A lone phenylalanine on a helix gives this site its character: it is the only one there, with valines further along the helix and a β-strand beside it.

Target sequence: MEPLEIERVEQAVAGTGWEVVDGQLVIRYATGSFVAGVRLVELVAGAAEAANHHPDVTLTYPWVELRLLTHEVDALTSADVDLALELAEVVREHGVEVAS
Starting binder sequence: NAEAEARRPAISLRLEGDNAVVEISVGGDSVAKALPLEDKQYEIRLSLSPGVAAIDVADSDGDRLNLLLDSEKDNVAEQLASMRRKMEAFGRR

A model of the two together, with the target as the first chain:
């Protein structure tokens, strides 16, 4: 569980909508309603449990924000990148757009 | 480690009718709060780590519900009872 350099993380998640902000991976999904947000969180929870790694989730109308960090080392690791990429795949397949 | 996983807290968020329901659980016990969606909007933050579950809710009237379960302490039943009381008080107007 080794800290990754920020530039390497940015390259790994390029094109997904994930960005590094204050040392965390962050994405906002434009869910459009609170109900759609709840359904998105349910999808996220499934992927997080499978990975045994969990983002912080902020849910409101009209967006959901996810934040990833490996708290054990207070840095981004391959666990954060791997889950970010998995979430981007799952969420895109579900038809949810990244917020601008 | 199976013993640590048996004490691992969980959070769920689901829809039930016109409510969003937040729930914290550990070891087969749980507490849940229904958040009516008809007349209020919410901001909900969920955080989960191996021994800690946290839910923070802010509603559009300015009320807040802040829940934290530390499953590594030996007073989990008291923590659940305390959270249940906080949930009962939240949104009473």

Q: What is the target, and what does the binder meet on it?
A: The target is a putative pterin-4-alpha-carbinolamine dehydratase from Micrococcales, and the binder is a 93-residue miniprotein. The phenylalanine is target F34. Binder L37, Y42 and I44 pack against it, while binder L13 and L15 cover target V35, V38 and V41. Binder strand 4 runs beside the target strand holding V57 and L59, with backbone hydrogen bonds from I44 to L59 and from L46 to V57. At the edges, binder R8 hydrogen-bonds to N52, S47 to D56, and L48 packs on H54.

Q: How are the effects known?
A: Structures and outcomes alike are computed, not measured: the effect of each sequence change is inferred from how a structure prediction model judges the interface.

**Step 1: R14L and L15R**

Q: Binder L15, on strand 1, packs on target V35 and V38, and its neighbour R14 lightly touches V38 and E42. Could you say whether R14L with L15R is a favourable change for binding the target?
A: No, it is predicted to be strongly unfavourable, and the starting design stays the running best. The model no longer places the binder with confidence, so no new contacts can be read. A likely reason is that the pair puts a charge where leucine met valines, though the two mutations are not separated.

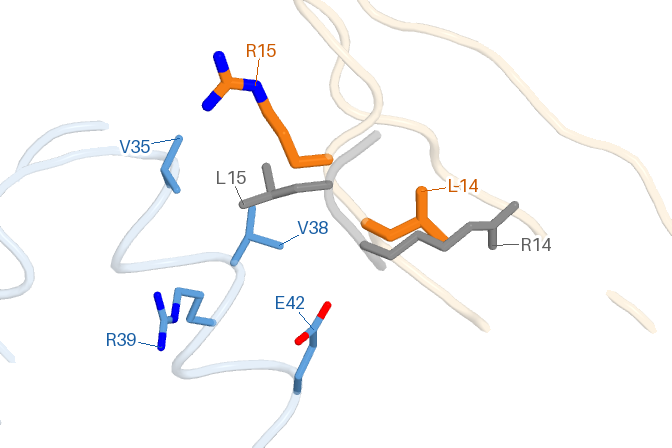
Close-up of R14L and L15R near target V35, V38, R39 and E42, with the old side chains in gray, the new ones in orange and the target's residues in blue. These views use one predicted model apiece and draw its polar contacts as dashes; only those that persist from model to model count as bonds in the text.

**Step 2: K73E**

Q: Binder K73 sits in a loop with no steady contact to the target. Is the K73E variant better, worse, or the same as the running best?
A: About the same, by prediction, so the running best is kept. E73 finds no steady contact either. Reversing a charge probably matters little where the side chain meets nothing.

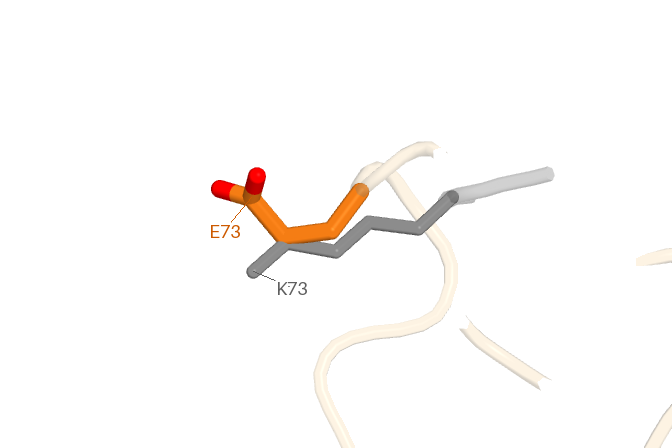
Close-up of K73E, with no target residue close enough to be drawn.

**Step 3: I44K and L46A**

Q: Both residues sit on binder strand 4. I44 packs on target F34 and L59 and shares a backbone hydrogen bond with L59; L46 shares one with V57. What do I44K and L46A together do to the binder's affinity?
A: They are predicted to lower it greatly, and the running best is unchanged. The binder loses its confident placement. Lysine's charge is probably a poor match for F34 and L59, but L46A changes at the same time and may share the blame.

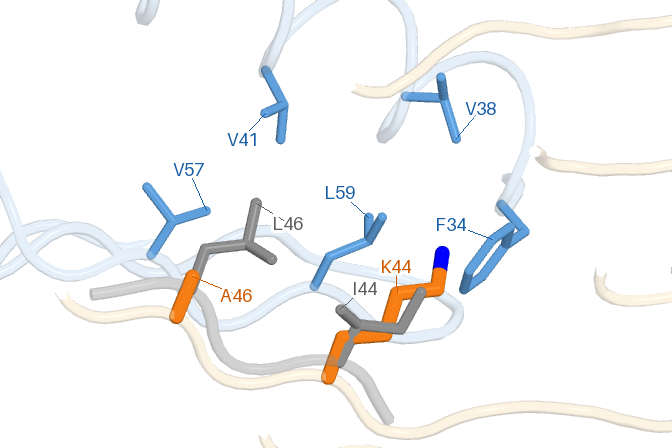
Close-up of I44K and L46A, laid onto the earlier design's pose, with target F34, V38, V41, V57 and L59.

**Step 4: R45H**

Q: R45, between those two strand positions, only grazes target V57 and T58. Is predicted binding worse or better with R45H?
A: Neither; it comes out about the same, and R45 stays. Yet H45 gains contacts: it packs on D56, and its side chain hydrogen-bonds to the backbone of V57 and to T58. Perhaps losing arginine's full positive charge beside D56 offsets these gains.

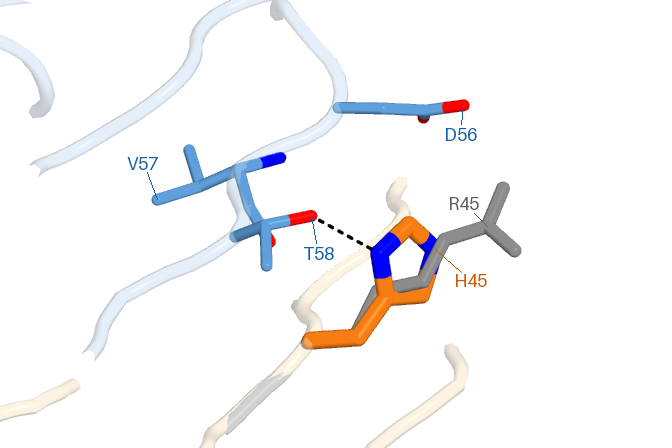
Close-up of R45H beside target D56, V57 and T58.

**Step 5: R14Y and L48H**

Q: R14 lightly touches target V38 and E42, and L48, on strand 4, packs on H54. Is R14Y with L48H a favourable change?
A: Yes, the pair is predicted to be favourable and becomes the running best. Y14 keeps the same light contacts. H48 now lightly touches H54, D56 and H71, while binder S49 packs on H71 and S47 loses its hydrogen bond to D56. Tyrosine can offer both an aromatic ring and a hydroxyl beside V38 and E42, which may help, but this step cannot say which mutation brings the gain.

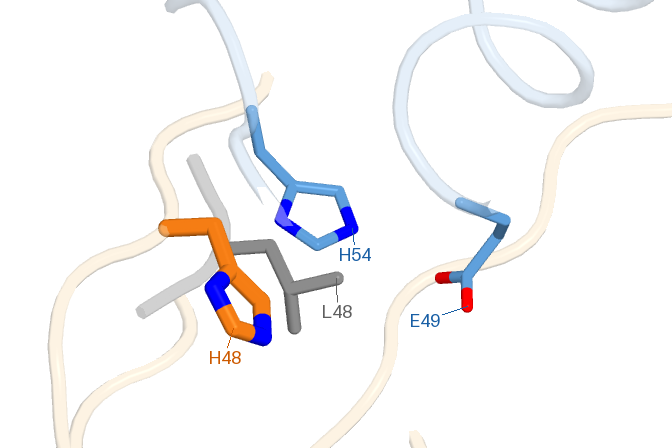
Close-up of L48H near target E49 and H54.

**Step 6: Y14I and I44M**

Q: Y14 still lies lightly against target V38 and E42, and I44 still packs on F34 and L59. Is the variant with Y14I and I44M better, worse, or the same as the running best?
A: Worse, by prediction, so both mutations are dropped. The contacts at the two positions read just as before, including the backbone hydrogen bond to L59, so they do not explain the drop. Isoleucine does lack tyrosine's polar hydroxyl, but I44M could equally be responsible.

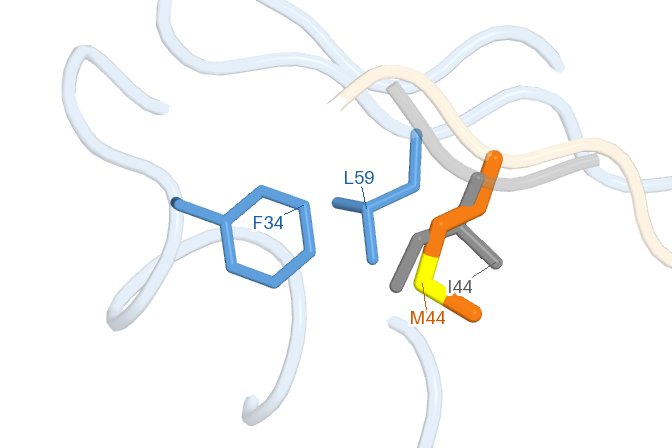
Close-up of I44M near target F34 and L59.

**Step 7: L13I, G28D and L46K**

Q: L13 packs on target V38 and V41, G28 is a loop residue without steady contact, and L46 packs on V57 while sharing a backbone hydrogen bond with it. What do L13I, G28D and L46K do to affinity together?
A: They are predicted to raise it, and all three are carried forward. Every listed contact stays the same, so the gain comes from something contacts do not show. One candidate is lysine's positive charge at a site that includes the acidic residues E42, E49 and D56, but the three mutations are not separated here.

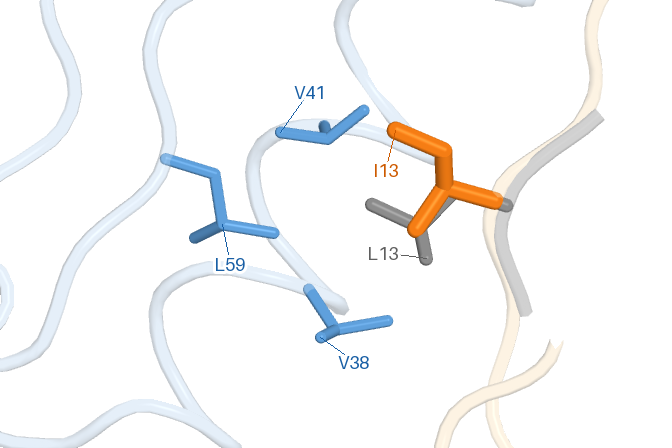
Close-up of L13I near target V38, V41 and L59.

**Step 8: I44F**

Q: I44 packs on target F34 and L59 and is held to L59 by the backbone hydrogen bond. Is predicted binding worse or better with I44F, made alone?
A: Much worse, so I44 stays. The model finds no placement it trusts. Phenylalanine is as greasy as isoleucine but larger, so the likely problem is size rather than polarity.

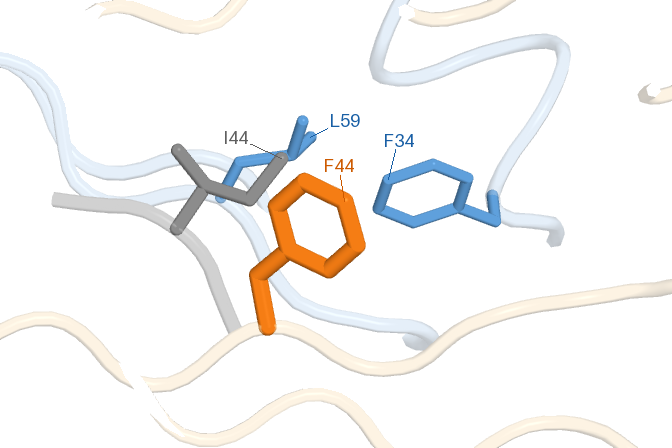
Close-up of I44F near target F34 and L59.

**Step 9: Y14F**

Q: Y14 now packs on target E42. Y14F removes only the hydroxyl and keeps the ring. Is that favourable?
A: No, it is predicted to be unfavourable, and Y14 remains. F14 still packs on E42, and H48 even gains a backbone hydrogen bond to H71. Since only the hydroxyl is gone, that polar group probably suits the surroundings of a charged glutamate, though no hydrogen bond from it is seen.

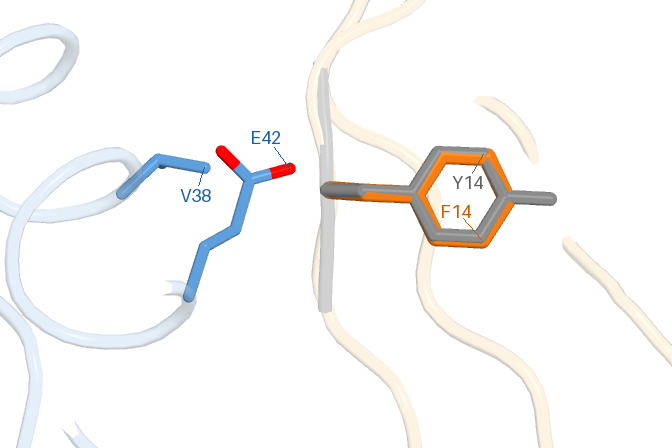
Close-up of Y14F near target V38 and E42.

**Step 10: R8E and L37D**

Q: Two loop residues change. R8 hydrogen-bonds to target N52, and L37 packs on F34. Is the variant with R8E and L37D better, worse, or the same as the running best?
A: Worse, by prediction, and neither mutation is kept. E8 and D37 both lose steady contact with the target, although binder A20 now packs on F34. A charged aspartate is an unlikely partner for a phenylalanine, but the loss of R8's hydrogen bond may matter as well.

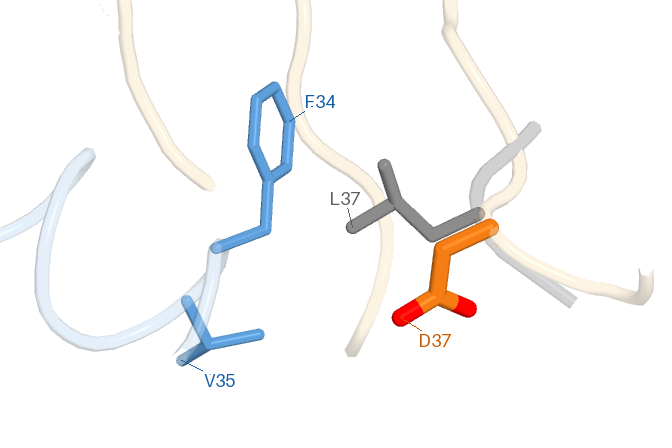
Close-up of L37D near target F34 and V35.

**Step 11: H48L**

Q: H48 packs on target H54. H48L brings back the leucine of the starting design, now among different neighbours. What does it do to affinity?
A: It is predicted to raise it, and L48 joins the running best. L48 also packs on H54, and S47 regains its hydrogen bond to D56, while P50 loses its packing on target E72. Leucine's greasier side chain may suit this spot better. The result also hints that the step 5 gain owed more to R14Y than to L48H, without proving it.

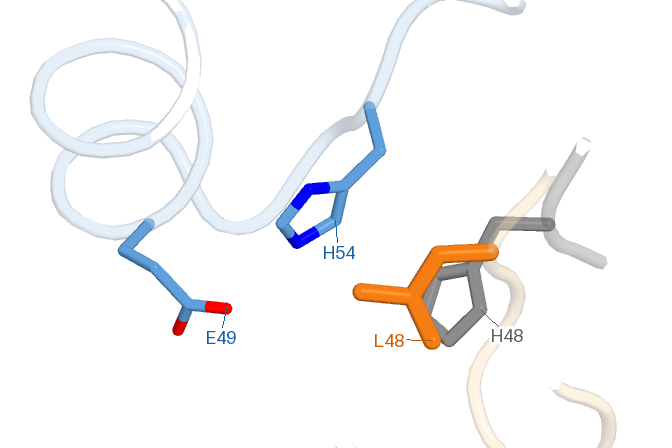
Close-up of H48L near target E49 and H54.

**Step 12: K46L**

Q: K46 packs on target V57 and shares a backbone hydrogen bond with it. Is predicted binding worse or better when K46L, alone, restores the original leucine?
A: Much worse, so K46 stays. L46 keeps both contacts, and others appear: I13 packs on V38, Y42 makes a backbone hydrogen bond to T60, and P50 packs on E72. Contacts therefore do not explain the loss; the missing positive charge is the plainest candidate.

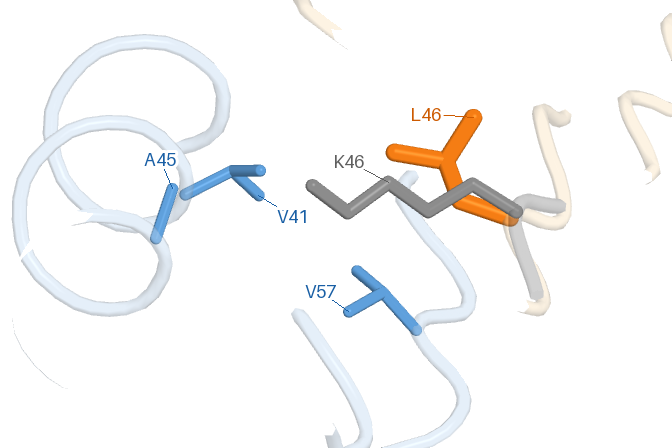
Close-up of K46L near target V41, A45 and V57.

**Step 13: E23R and K46L**

Q: E23, on strand 2, has no steady target contact, and K46 holds V57 as before. Is E23R favourable when combined with K46L?
A: No, the pair is predicted to be strongly unfavourable, and the running best stands. R23 touches nothing steadily, L46 keeps its contacts with V57, I13 packs on V38, and R8 loses its hydrogen bond to N52. K46L alone is already very harmful, so E23R visibly fails to rescue it, and its own effect stays unknown.

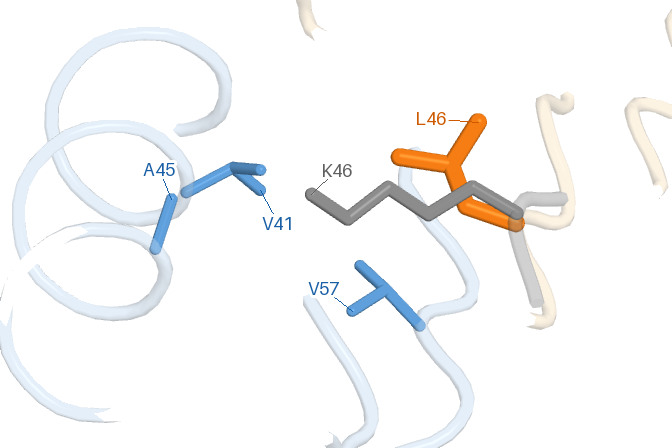
Close-up of K46L, here made alongside E23R, near target V41, A45 and V57.

**Step 14: K46V**

Q: With K46 still packed on V57 and joined to it through the backbone, K46V tries a smaller greasy residue. Is this variant better, worse, or the same as the running best?
A: Far worse, by prediction, and K46 stays. V46 keeps the backbone hydrogen bond but no longer packs on V57. I13 gains packing on V38 and L59, and Y42 a backbone hydrogen bond to T60, while R8 loses its bond to N52. Valine, like leucine, lacks lysine's charge, which fits both results.

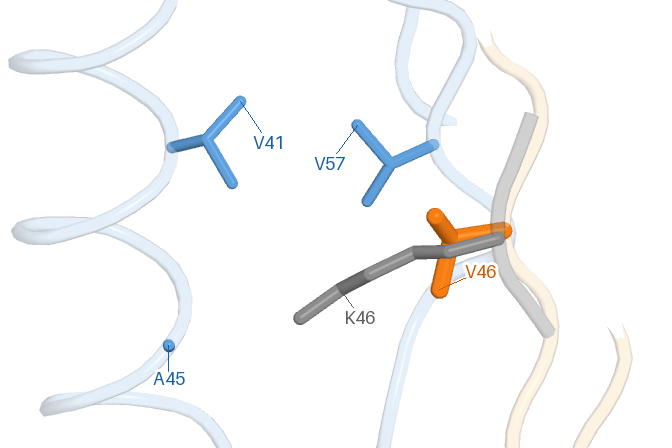
Close-up of K46V near target V41, A45 and V57.

**Step 15: L37I**

Q: L37 packs on target F34 from its loop. What does L37I do to affinity?
A: Nothing meaningful is predicted, and L37 is kept. I37 still packs on F34, although L15 no longer packs on V35. The two side chains are equally greasy and alike in size, which probably explains the tie.

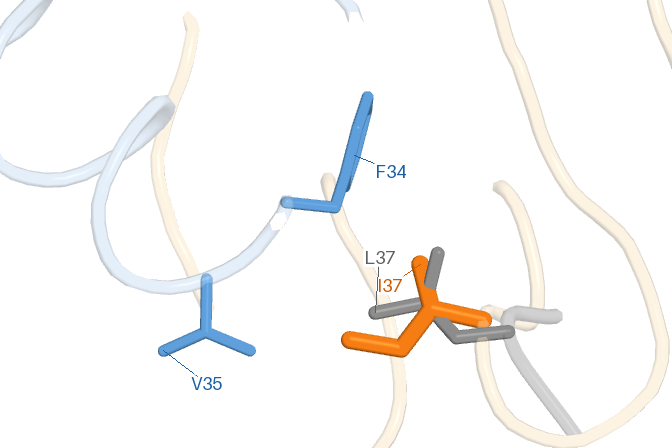
Close-up of L37I near target F34 and V35.

**Step 16: L15I and I44F**

Q: L15 packs on target V35 and V38, and I44 on F34 and L59. Is predicted binding worse or better with L15I and I44F together?
A: Much worse, and the running best is unchanged. Confidence in the binder's placement collapses. I44F does the same alone, probably because of its bulk, so this step says little about L15I.

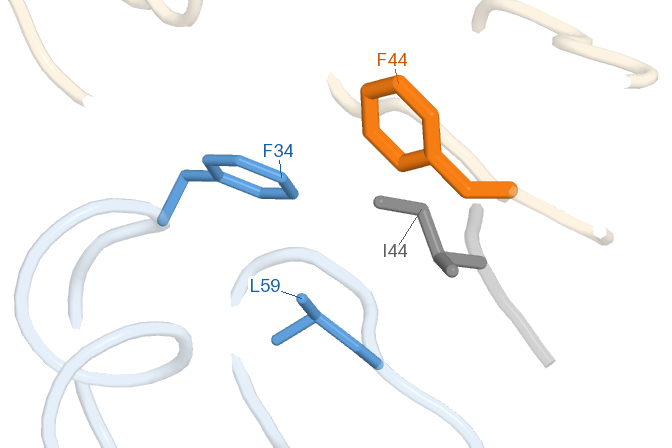
Close-up of I44F, here made alongside L15I, near target F34 and L59.

**Step 17: E43Y and I44W**

Q: E43 packs on target T58 and T60, next to I44 on F34 and L59. Are E43Y and I44W a favourable pair?
A: No, they are predicted to be strongly unfavourable, so both original residues stay. Again no reliable placement emerges. Tryptophan is far larger than isoleucine, which is a likely cause, but E43Y is never tested alone.

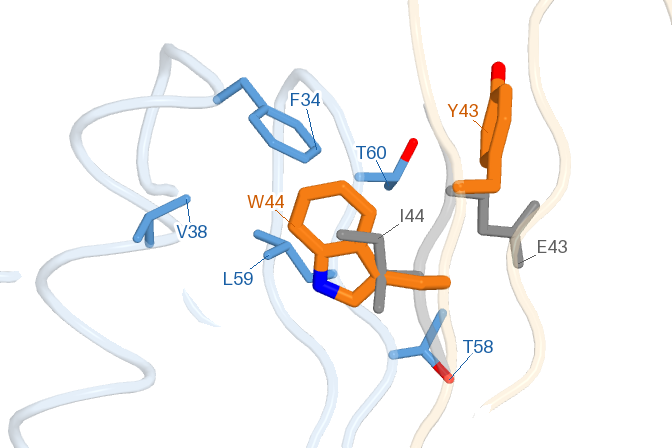
Close-up of E43Y and I44W, laid onto the earlier design's pose, with target F34, V38, T58, L59 and T60.

**Step 18: R8Y, L15V and A20G**

Q: R8 hydrogen-bonds to target N52, L15 packs on V35 and V38, and A20, on strand 2, lightly touches F34. Is the variant with R8Y, L15V and A20G better, worse, or the same as the running best?
A: Far worse, by prediction, and none is kept. The binder's position can no longer be trusted. L15V and A20G both trim greasy bulk, which may contribute, but the three mutations cannot be told apart.

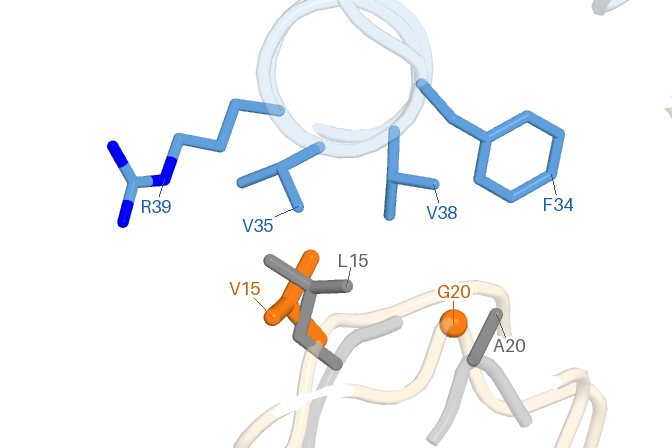
Close-up of L15V and A20G near target F34, V35, V38 and R39.

**The best design**

Q: Which design comes out best?
A: The one from step 11. It differs from the start by L13I, R14Y, G28D and L46K, and its predicted binding is far better.

Final binder sequence: NAEAEARRPAISIYLEGDNAVVEISVGDDSVAKALPLEDKQYEIRKSLSPGVAAIDVADSDGDRLNLLLDSEKDNVAEQLASMRRKMEAFGRR

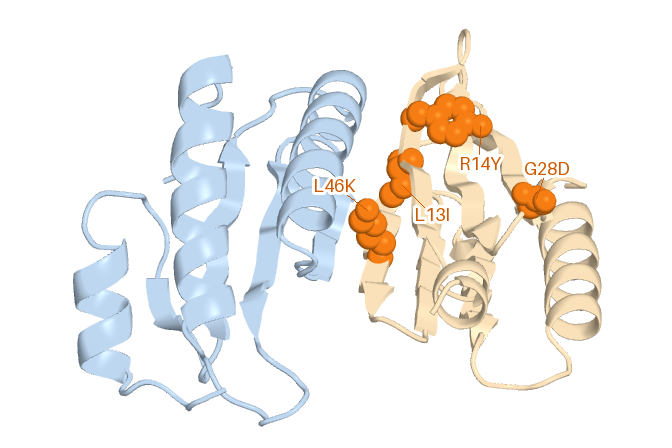
The whole final complex, with the target in pale blue, the binder in pale orange and the side chains that differ from the start as orange spheres.

**What this target wants**

Q: Which positions carry the interface, and what should fill them?
A: The predictions favor a greasy, medium-sized residue at 44, between target F34 and L59. Isoleucine serves there; phenylalanine alone is very harmful, and lysine, methionine and tryptophan appear only in losing combinations. Position 46 favors lysine beside V57: leucine and valine are each far worse alone, even though leucine keeps the contacts. Position 14, by E42, favors tyrosine with its hydroxyl intact.

Position 37 accepts leucine or isoleucine against F34, and aspartate looks unwise, though it was tried only with R8E. Position 48 favors leucine over histidine against H54. Leucine at 15, facing V35 and V38, and arginine at 8, facing N52, are best left alone, but every change there came with others, so the evidence is indirect.

Q: What matters less, and what should be avoided?
A: K73E and R45H are predicted to be neutral, so those positions seem tolerant of these changes. L13I and G28D were tested only alongside L46K, and their own worth is unknown. The predictions advise against large aromatics at 44 and against trading K46 for a greasy residue. They also warn that a fuller set of contacts does not guarantee better predicted binding.